A minibinder for a DUF2867 domain, edit by edit

An aspartate sits in a loop just ahead of one of the target's helices, offering a negative charge in the middle of the binding site. The target is a DUF2867 domain-containing protein from Pseudomonadota, and the binder is a helical miniprotein of 65 residues. Every structure and outcome here is a computational prediction, and none comes from an assay.

Target sequence: MSLGQVQAAAVSLPDDSRLRNVFSTTDLVDAFALELPEGASCDAGVLARFVFERLPPWMLKLMRLRDALVGVFGLKTVKRLDDELARGQHPRIAVFKVYEESGREVVFGENDKHLDVRFSVLCGEDRTSRGGRRLVLATAVQCHNRLGRFYLACIAPFHRLIVRSCLASAARRGWPRAQPLESASAA

Starting binder: MISPEEAIRELKKKAEETGDPYPYYQFLSAYYRAKRAGMSEPELYRLAERLYRRAVRYYEELRRQ

The two are predicted to dock like this:
């Protein structure tokens, strides 16, 4: 089967997303959605962990390139960030700090000298798909200086491919199934 | 009574052994959601134990099948 088996579609950032209020200004905002199959979990934290804790190898290479650039300019590396999160005992998804987490949406990301990034995973009903549910993965970036804007400009052409590939990879592995008591325990 | 830290370690191990990470992710999502919301330490320990028992029951059911 080709890569067209399941593909995320570009959408507007949902009006009810908490991502709308994370930054006073943004240098990038986008969102991608896909329909969740019947029986899949709609717990935002579960879905986000499923997508981001199984990143494709090329994404890991991009993170290592980021670390090299960050280290040259005296910014936090991934290892240093992990150490800080472990000491603070902050909740996280992969190396990213969780800023907000509800059953329907989780906002996570990192702050850096050159730019801040936030991701949002939101799960809700999709009225256009016969009452099915959809996952929306959104990204917002606020740059603090010219180097941050340059870095963002360099990766922006690949951003859609990166996000779509992460979502496609998750879909190919099979989304986590909802357990019978998931909705009752989440209350 | 198991601590939240030990529960996380045990459930991660069970997820790796069975190849089914869902109960582990469900624990993490619910536990950290409560912690972020400011749930007290005693309540967090009780929640973690409840979530842990549910996840372990799921993994044990998988082994029986």
């Amino acid at each position: 089967m080709s890569l067209g088996q399941v593909q995320a579609a570009a959408v507007s950032l949902p009006d009810d997303s908490r991502l709308r209020n994370v930054f006073s200004t943004t240098d990038l905002v986008d969102a991608f959605a896909l329909e969740l199959p019947e029986g899949a979990s709609c717990d935002a934290g579960v879905l986000a962990r499923f997508v981001f804790e199984r990143l494709p190898p090329w994404m890991l290479k991009l993170m290592r390139l980021r670390d090299a650039l960050v280290g040259v300019f005296g910014l936090k590396t991934v290892k240093r960030l992990d150490d800080e999160l472990a000491r603070g005992q902050h909740p996280r998804i992969a190396v990213f700090k969780v800023y907000e987490e509800s059953g329907r949406e989780v906002v996570f990301g990192e702050n850096d000298k050159h730019l801040d990034v936030r991701f949002s995973v939101l799960c809700g009903e999709d009225r256009t798909s016969r009452g099915g549910r959809r996952l929306v993965l959104a990204t917002a970036v606020q740059c603090h200086n010219r180097l941050g804007r340059f870095y963002l400009a360099c990766i922006a052409p690949f951003h859609r491919l990166i996000v779509r590939s992460c979502l496609a990879s998750a879909a190919r592995r099979g989304w986590p199934r909802a357990q019978p008591l998931e909705s009752a325990s989440a209350a | 009574m198991i601590s939240p830290e030990e529960a996380i370690r045990e459930l991660k191990k069970k997820a790796e052994e069975t190849g089914d990470p869902y109960p582990y992710y469900q624990f993490l999502s619910a536990y950290y959601r409560a912690k972020r919301a400011g749930m007290s330490e005693p309540e967090l320990y009780r929640l973690a134990e409840r979530l842990y028992r549910r996840a372990v029951r799921y993994y044990e059911e998988l082994r029986r099948q």

That aspartate is Asp43. The starting binder meets it with its second helix, through a hydrogen bond from Ser29 and a salt bridge from Arg33. Earlier in that helix, binder Tyr22 and Tyr25 lie against target Val46. At the far end, binder Arg36 reaches a target strand at Tyr99 and Glu100. Each step edits the incumbent, the best design so far, and is compared with it.

Step 1. The mutant is M39L/R57E, and its predicted classification is affinity-reducing. Binder Met39 lies in a loop and Arg57 in the third helix, and neither has a steady contact with the target. The variant has no reliable pose, which the contacts do not explain. The starting design remains the incumbent.

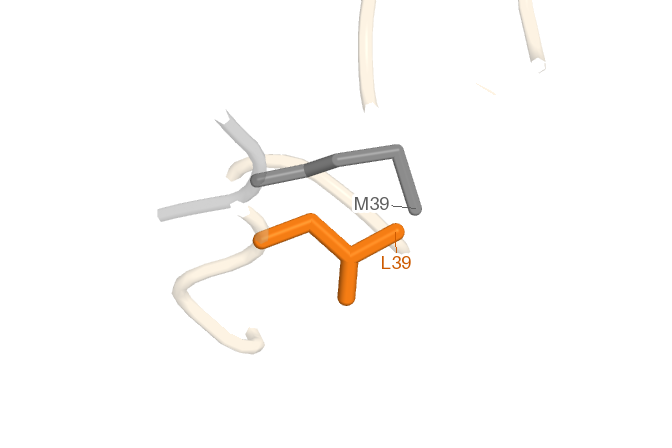
M39L has no target residue near enough to draw; in all close-ups, old side chains are gray, new ones orange and target residues blue. Only one of the repeated predictions is pictured each time, with dashes for its possible hydrogen bonds; the discussion ignores those that don't recur across predictions.

Step 2. For the R33K/R36L variant, the predicted affinity declines. Besides its salt bridge, binder Arg33 rests against target Glu101, Ser102 and Gly103, while binder Arg36 hydrogen-bonds to the backbone of target Tyr99. Lysine keeps the charge with less reach, and a leucine side chain cannot hydrogen-bond. The variant cannot be placed with confidence, and either edit could be responsible. Both are dropped.

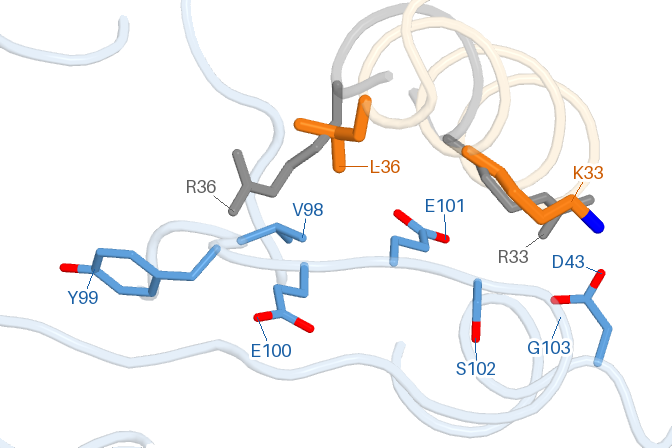
R33K/R36L beside target Asp43 and the stretch from Val98 to Gly103.

Step 3. Through Y58F the binder loses a hydroxyl, and its modelled affinity falls. Tyr58, in the binder's third helix, leans on target Gln179, and with phenylalanine the pose becomes uncertain. A polar ring tip may suit the glutamine's amide, although no hydrogen bond is seen between them. Tyr58 stays.

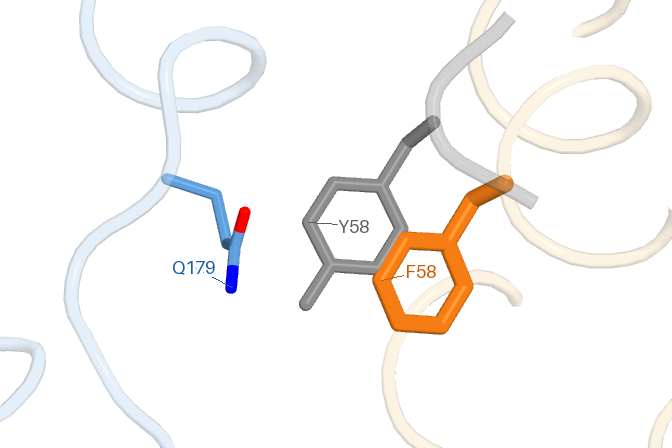
Y58F next to target Gln179.

Step 4. If K35L/Y58L is made, binding is predicted to be poorer. Binder Lys35, in the second helix, only grazes target Gln89, while Y58L removes the ring that meets target Gln179. No dependable pose emerges. The result fits a preference for tyrosine at position 58, but K35L may contribute. Neither edit is kept.

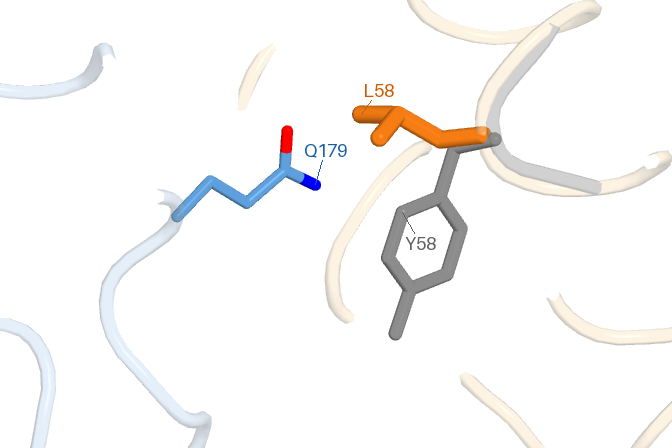
Y58L near target Gln179, with the variant overlaid on the earlier design's pose.

Step 5. P23H/Y25R is worth a look, because it is predicted to impair binding severely. Binder Pro23 has no lasting target contact, but Tyr25 lies across Val46, Arg49 and Phe50 of the target helix. Arginine there would trade an aromatic face for a positive charge beside target Arg49. That is a plausible reason why the variant finds no settled pose, though P23H is not tested separately. The incumbent stands.

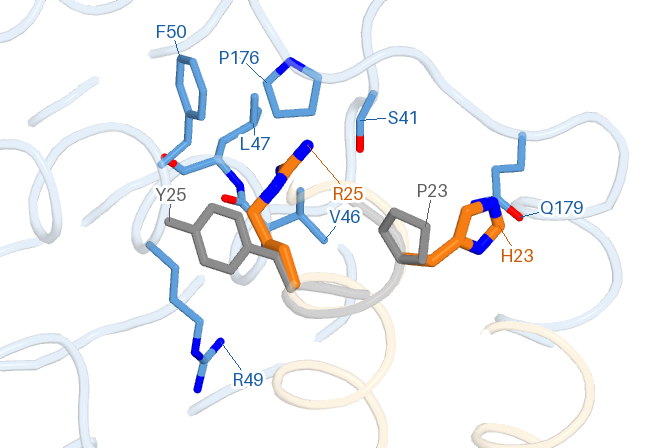
P23H/Y25R overlaid on the earlier pose, with target residues including Val46, Arg49 and Phe50.

Step 6. The mutant is R36F, and it is classed as strongly affinity-enhancing in the prediction. Binder Arg36 gives up its hydrogen bond to the backbone of target Tyr99. Phe36 keeps the packing on target Tyr99 and Glu100 and extends it to Pro91, Val98 and Glu101. Despite its glutamates, this patch seems to favor a broad nonpolar ring, which can cover proline, valine and the carbon stems of charged side chains. The gain comes even though binder Tyr22 loses a hydrogen bond to target Glu182. This variant becomes the incumbent.

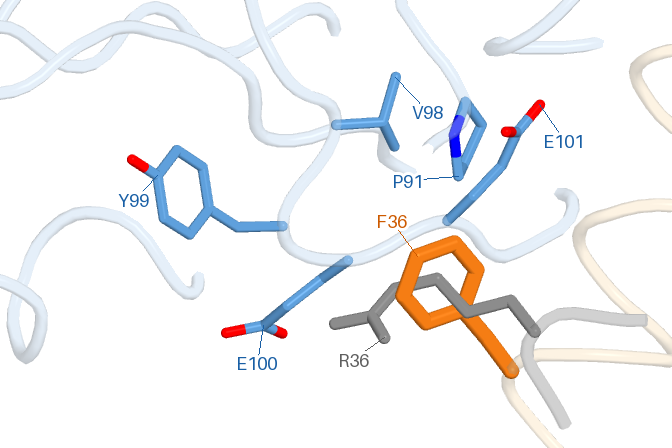
R36F among target Pro91, Val98, Tyr99, Glu100 and Glu101.

Step 7. For the Y22A/Y32R variant, the computed affinity declines sharply. Binder Tyr22 nestles against target Val46, Pro176 and Gln179 and hydrogen-bonds to the backbone of Arg177, while binder Tyr32 covers target Pro91. Alanine removes most of one side chain, and arginine replaces the other with a flexible, charged one. The pose is no longer reliable. Aromatic rings pack well on prolines, so both losses may matter, but their shares are unknown. Both tyrosines stay.

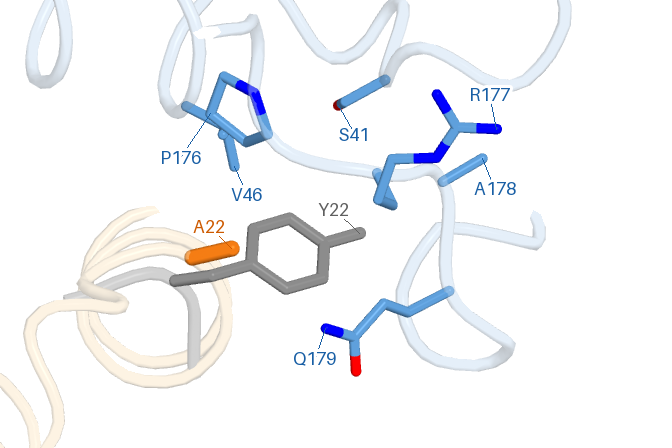
Y22A facing target Ser41, Val46 and the stretch from Pro176 to Gln179.

Step 8. It is through Q26Y/R54A that the binder is next modified, and its predicted affinity rises. Binder Gln26 only brushes target Val46 and Gln179, whereas Tyr26 fits against Asp43, Val46, Leu181, Glu182 and Ser185 and hydrogen-bonds to that serine. Binder Tyr22 also gains contact with target Leu181. In the binder's third helix, Arg54 gives up its packing on target Ala184, and Ala54 scarcely reaches Leu181. The new ring appears to fill unused space between two target helices, though the shorter side chain at 54 could help too. Both edits enter the incumbent.

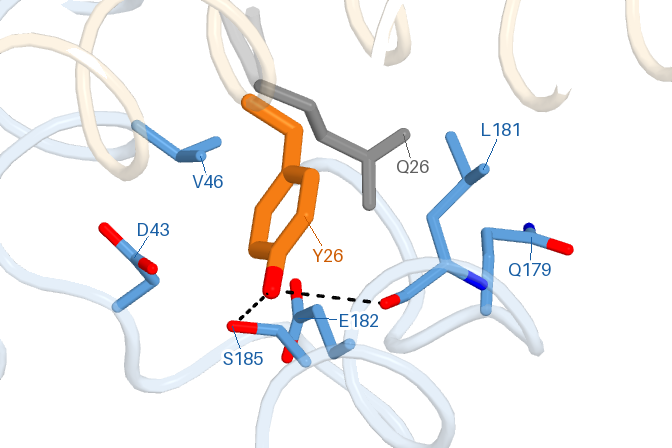
Q26Y with target Asp43, Val46, Gln179, Leu181, Glu182 and Ser185.

Step 9. If R33K/F36Y is made, binding is expected to be much poorer. Binder Lys33 retains the salt bridge to target Asp43 and the same neighbors as arginine. Binder Tyr36 adds a hydrogen bond to the backbone of target Val98 but leaves Glu100, and binder Tyr58 parts from target Gln179. These modest shifts do not readily account for so large a drop, and they show that a new hydrogen bond need not mean a better design. The incumbent is unchanged.

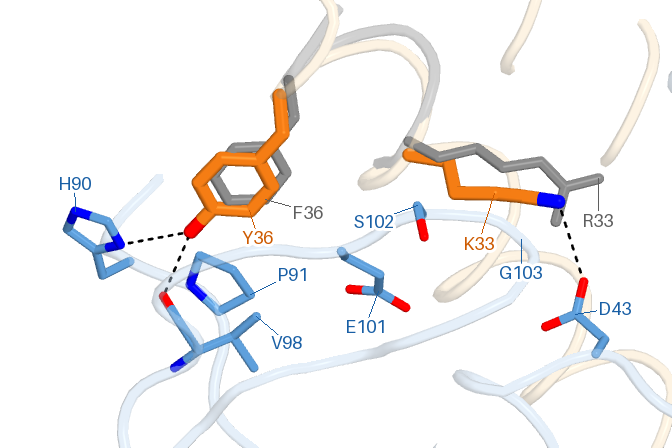
R33K/F36Y with target residues including Asp43, Pro91, Val98 and Glu101.

Step 10. F36Y/A55S deserves a look, as it impairs modelled binding. Binder Tyr36 again hydrogen-bonds to the backbone of target Val98, this time keeping Glu100 and Glu101 but losing Pro91, Val98 and Tyr99 as packing partners. Ser55, in the binder's third helix, skims target Leu181 just as alanine does. Satisfying the hydroxyl may pull the ring from its best position, although F36Y is never tested alone. Neither edit is carried forward.

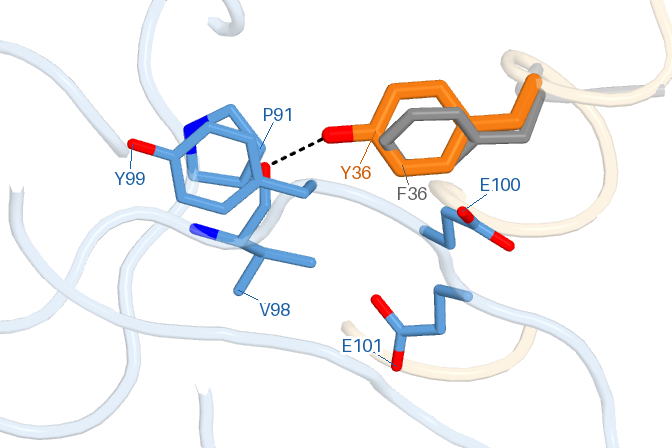
F36Y beside target Pro91 and the strand from Val98 to Glu101.

Step 11. The mutant is Y25F, and the prediction classes it as strongly affinity-reducing. In the incumbent, binder Tyr25 packs against target Val46, Arg49, Phe50 and Glu53. Removing only its hydroxyl leaves no trustworthy pose. The polar tip may suit the charged Arg49 and Glu53, but no hydrogen bond is seen, so the contacts leave the size of the loss unexplained. Tyr25 is retained.

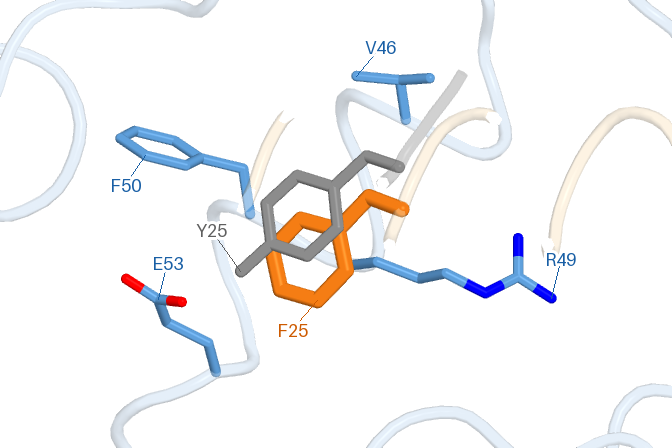
Y25F against target Val46, Arg49, Phe50 and Glu53.

Step 12. For the R33Q variant, the predicted affinity drops steeply. Glutamine is shorter than arginine and neutral, so it cannot form binder Arg33's salt bridge with target Asp43, and the variant has no well-defined pose. This single edit shows that the position matters. Charge may be only part of the reason, since both lysine variants also fare worse, albeit alongside other edits. Arg33 stays.

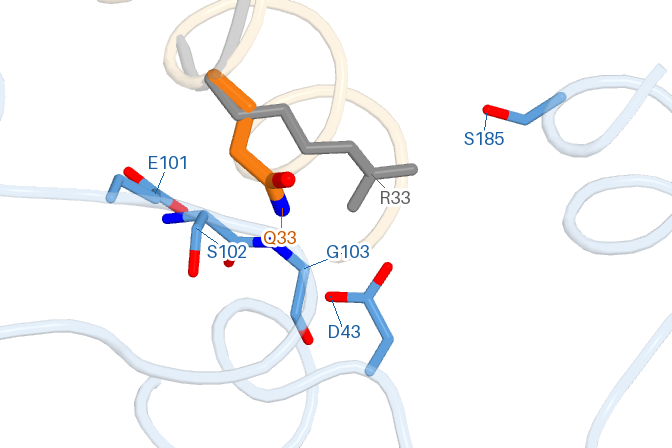
R33Q overlaid on the earlier pose, near target Asp43, Glu101, Ser102, Gly103 and Ser185.

Step 13. The binder is modified through F36V, and its computed affinity falls a long way. Where binder Phe36 spans target Pro91 and the strand from Val98 to Glu101, valine makes no steady contact. A new hydrogen bond from binder Ser29 to target Glu101 does not compensate. Being nonpolar is apparently not enough here, and the side chain also needs reach and breadth. The incumbent keeps Phe36.

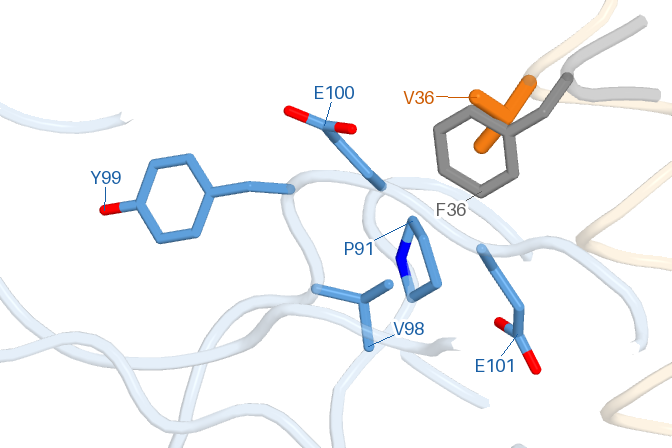
F36V opposite target Pro91, Val98, Tyr99, Glu100 and Glu101.

Step 14. If E5R/P23A is made, binding is predicted to be better. Glu5, in the binder's first helix, has no steady partner, whereas the longer Arg5 hydrogen-bonds to target Gln89. Binder Ala23, like the proline it replaces, hardly meets target Leu181, but nearby binder Tyr26 gains a hydrogen bond to the backbone of target Glu182. The benefit could come from the new outlying contact, from a less constrained second helix, or from both. The pair joins the incumbent.

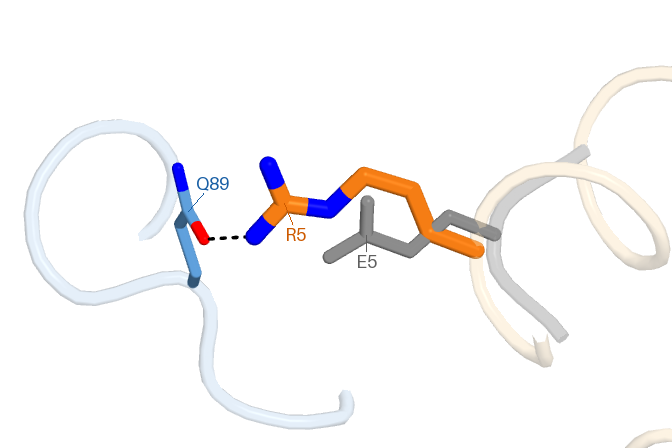
E5R next to target Gln89.

Step 15. Y25K/Y26F merits a look, because it is expected to impair binding greatly. Lysine replaces binder Tyr25's ring with a positive charge near target Arg49. Phenylalanine at binder position 26 lacks the hydroxyl for hydrogen bonds to target Ser185 and the Glu182 backbone. No reliable pose results. Given the sensitivity of position 25, this step cannot establish what the Tyr26 hydroxyl is worth. Both edits are discarded.

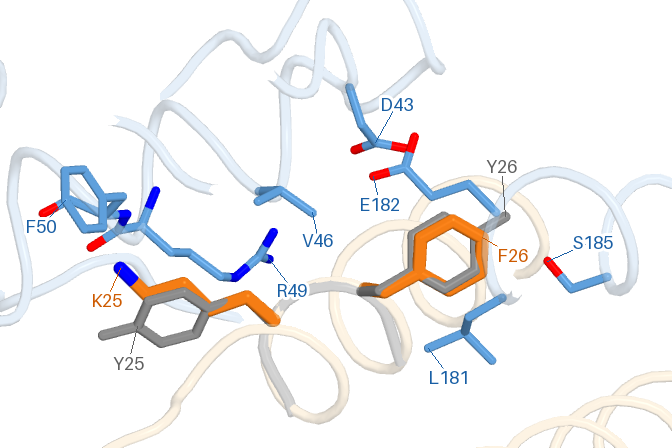
Y25K/Y26F overlaid on the earlier pose, with target residues including Arg49, Phe50, Glu182 and Ser185.

The best design overall is the incumbent from step 14, carrying E5R/P23A/Q26Y/R36F/R54A. It is predicted to bind far better than the start, with a confidently modelled interface in which binder Tyr22 again hydrogen-bonds to target Glu182.

Final binder: MISPREAIRELKKKAEETGDPYAYYYFLSAYYRAKFAGMSEPELYRLAERLYRAAVRYYEELRRQ

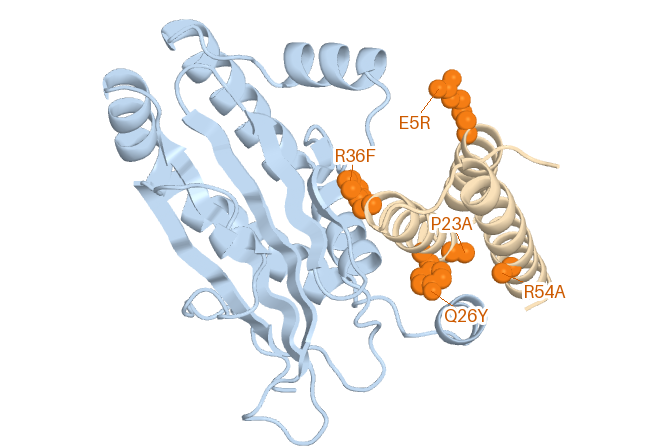
The final complex, with the target pale blue, the binder pale orange and side chains that differ from the start as orange spheres.

Against this target, the predictions favor a binder helix that presents aromatic rings around a central polar contact. The clearest preferences, each backed by a single edit, are for binder Arg33 at target Asp43, Tyr25 on the helix bearing Arg49 and Phe50, and Phe36 over Pro91 and the neighboring strand. They also favor the third helix's Tyr58 against target Gln179. With less direct support, they favor binder Tyr22 near target Pro176, Tyr32 on Pro91, Tyr26 reaching Ser185 and Arg5 reaching Gln89. Binder Ser29 and Leu28 contact target Asp43 and Arg49 respectively, but are untested.

The predictions disfavor replacing Arg33, placing a positive charge at binder position 25, and using a small or polar side chain at 36. They also caution against treating tyrosine and phenylalanine as interchangeable: the hydroxyl is favored at 25 and 58, while the bare ring does best at 36.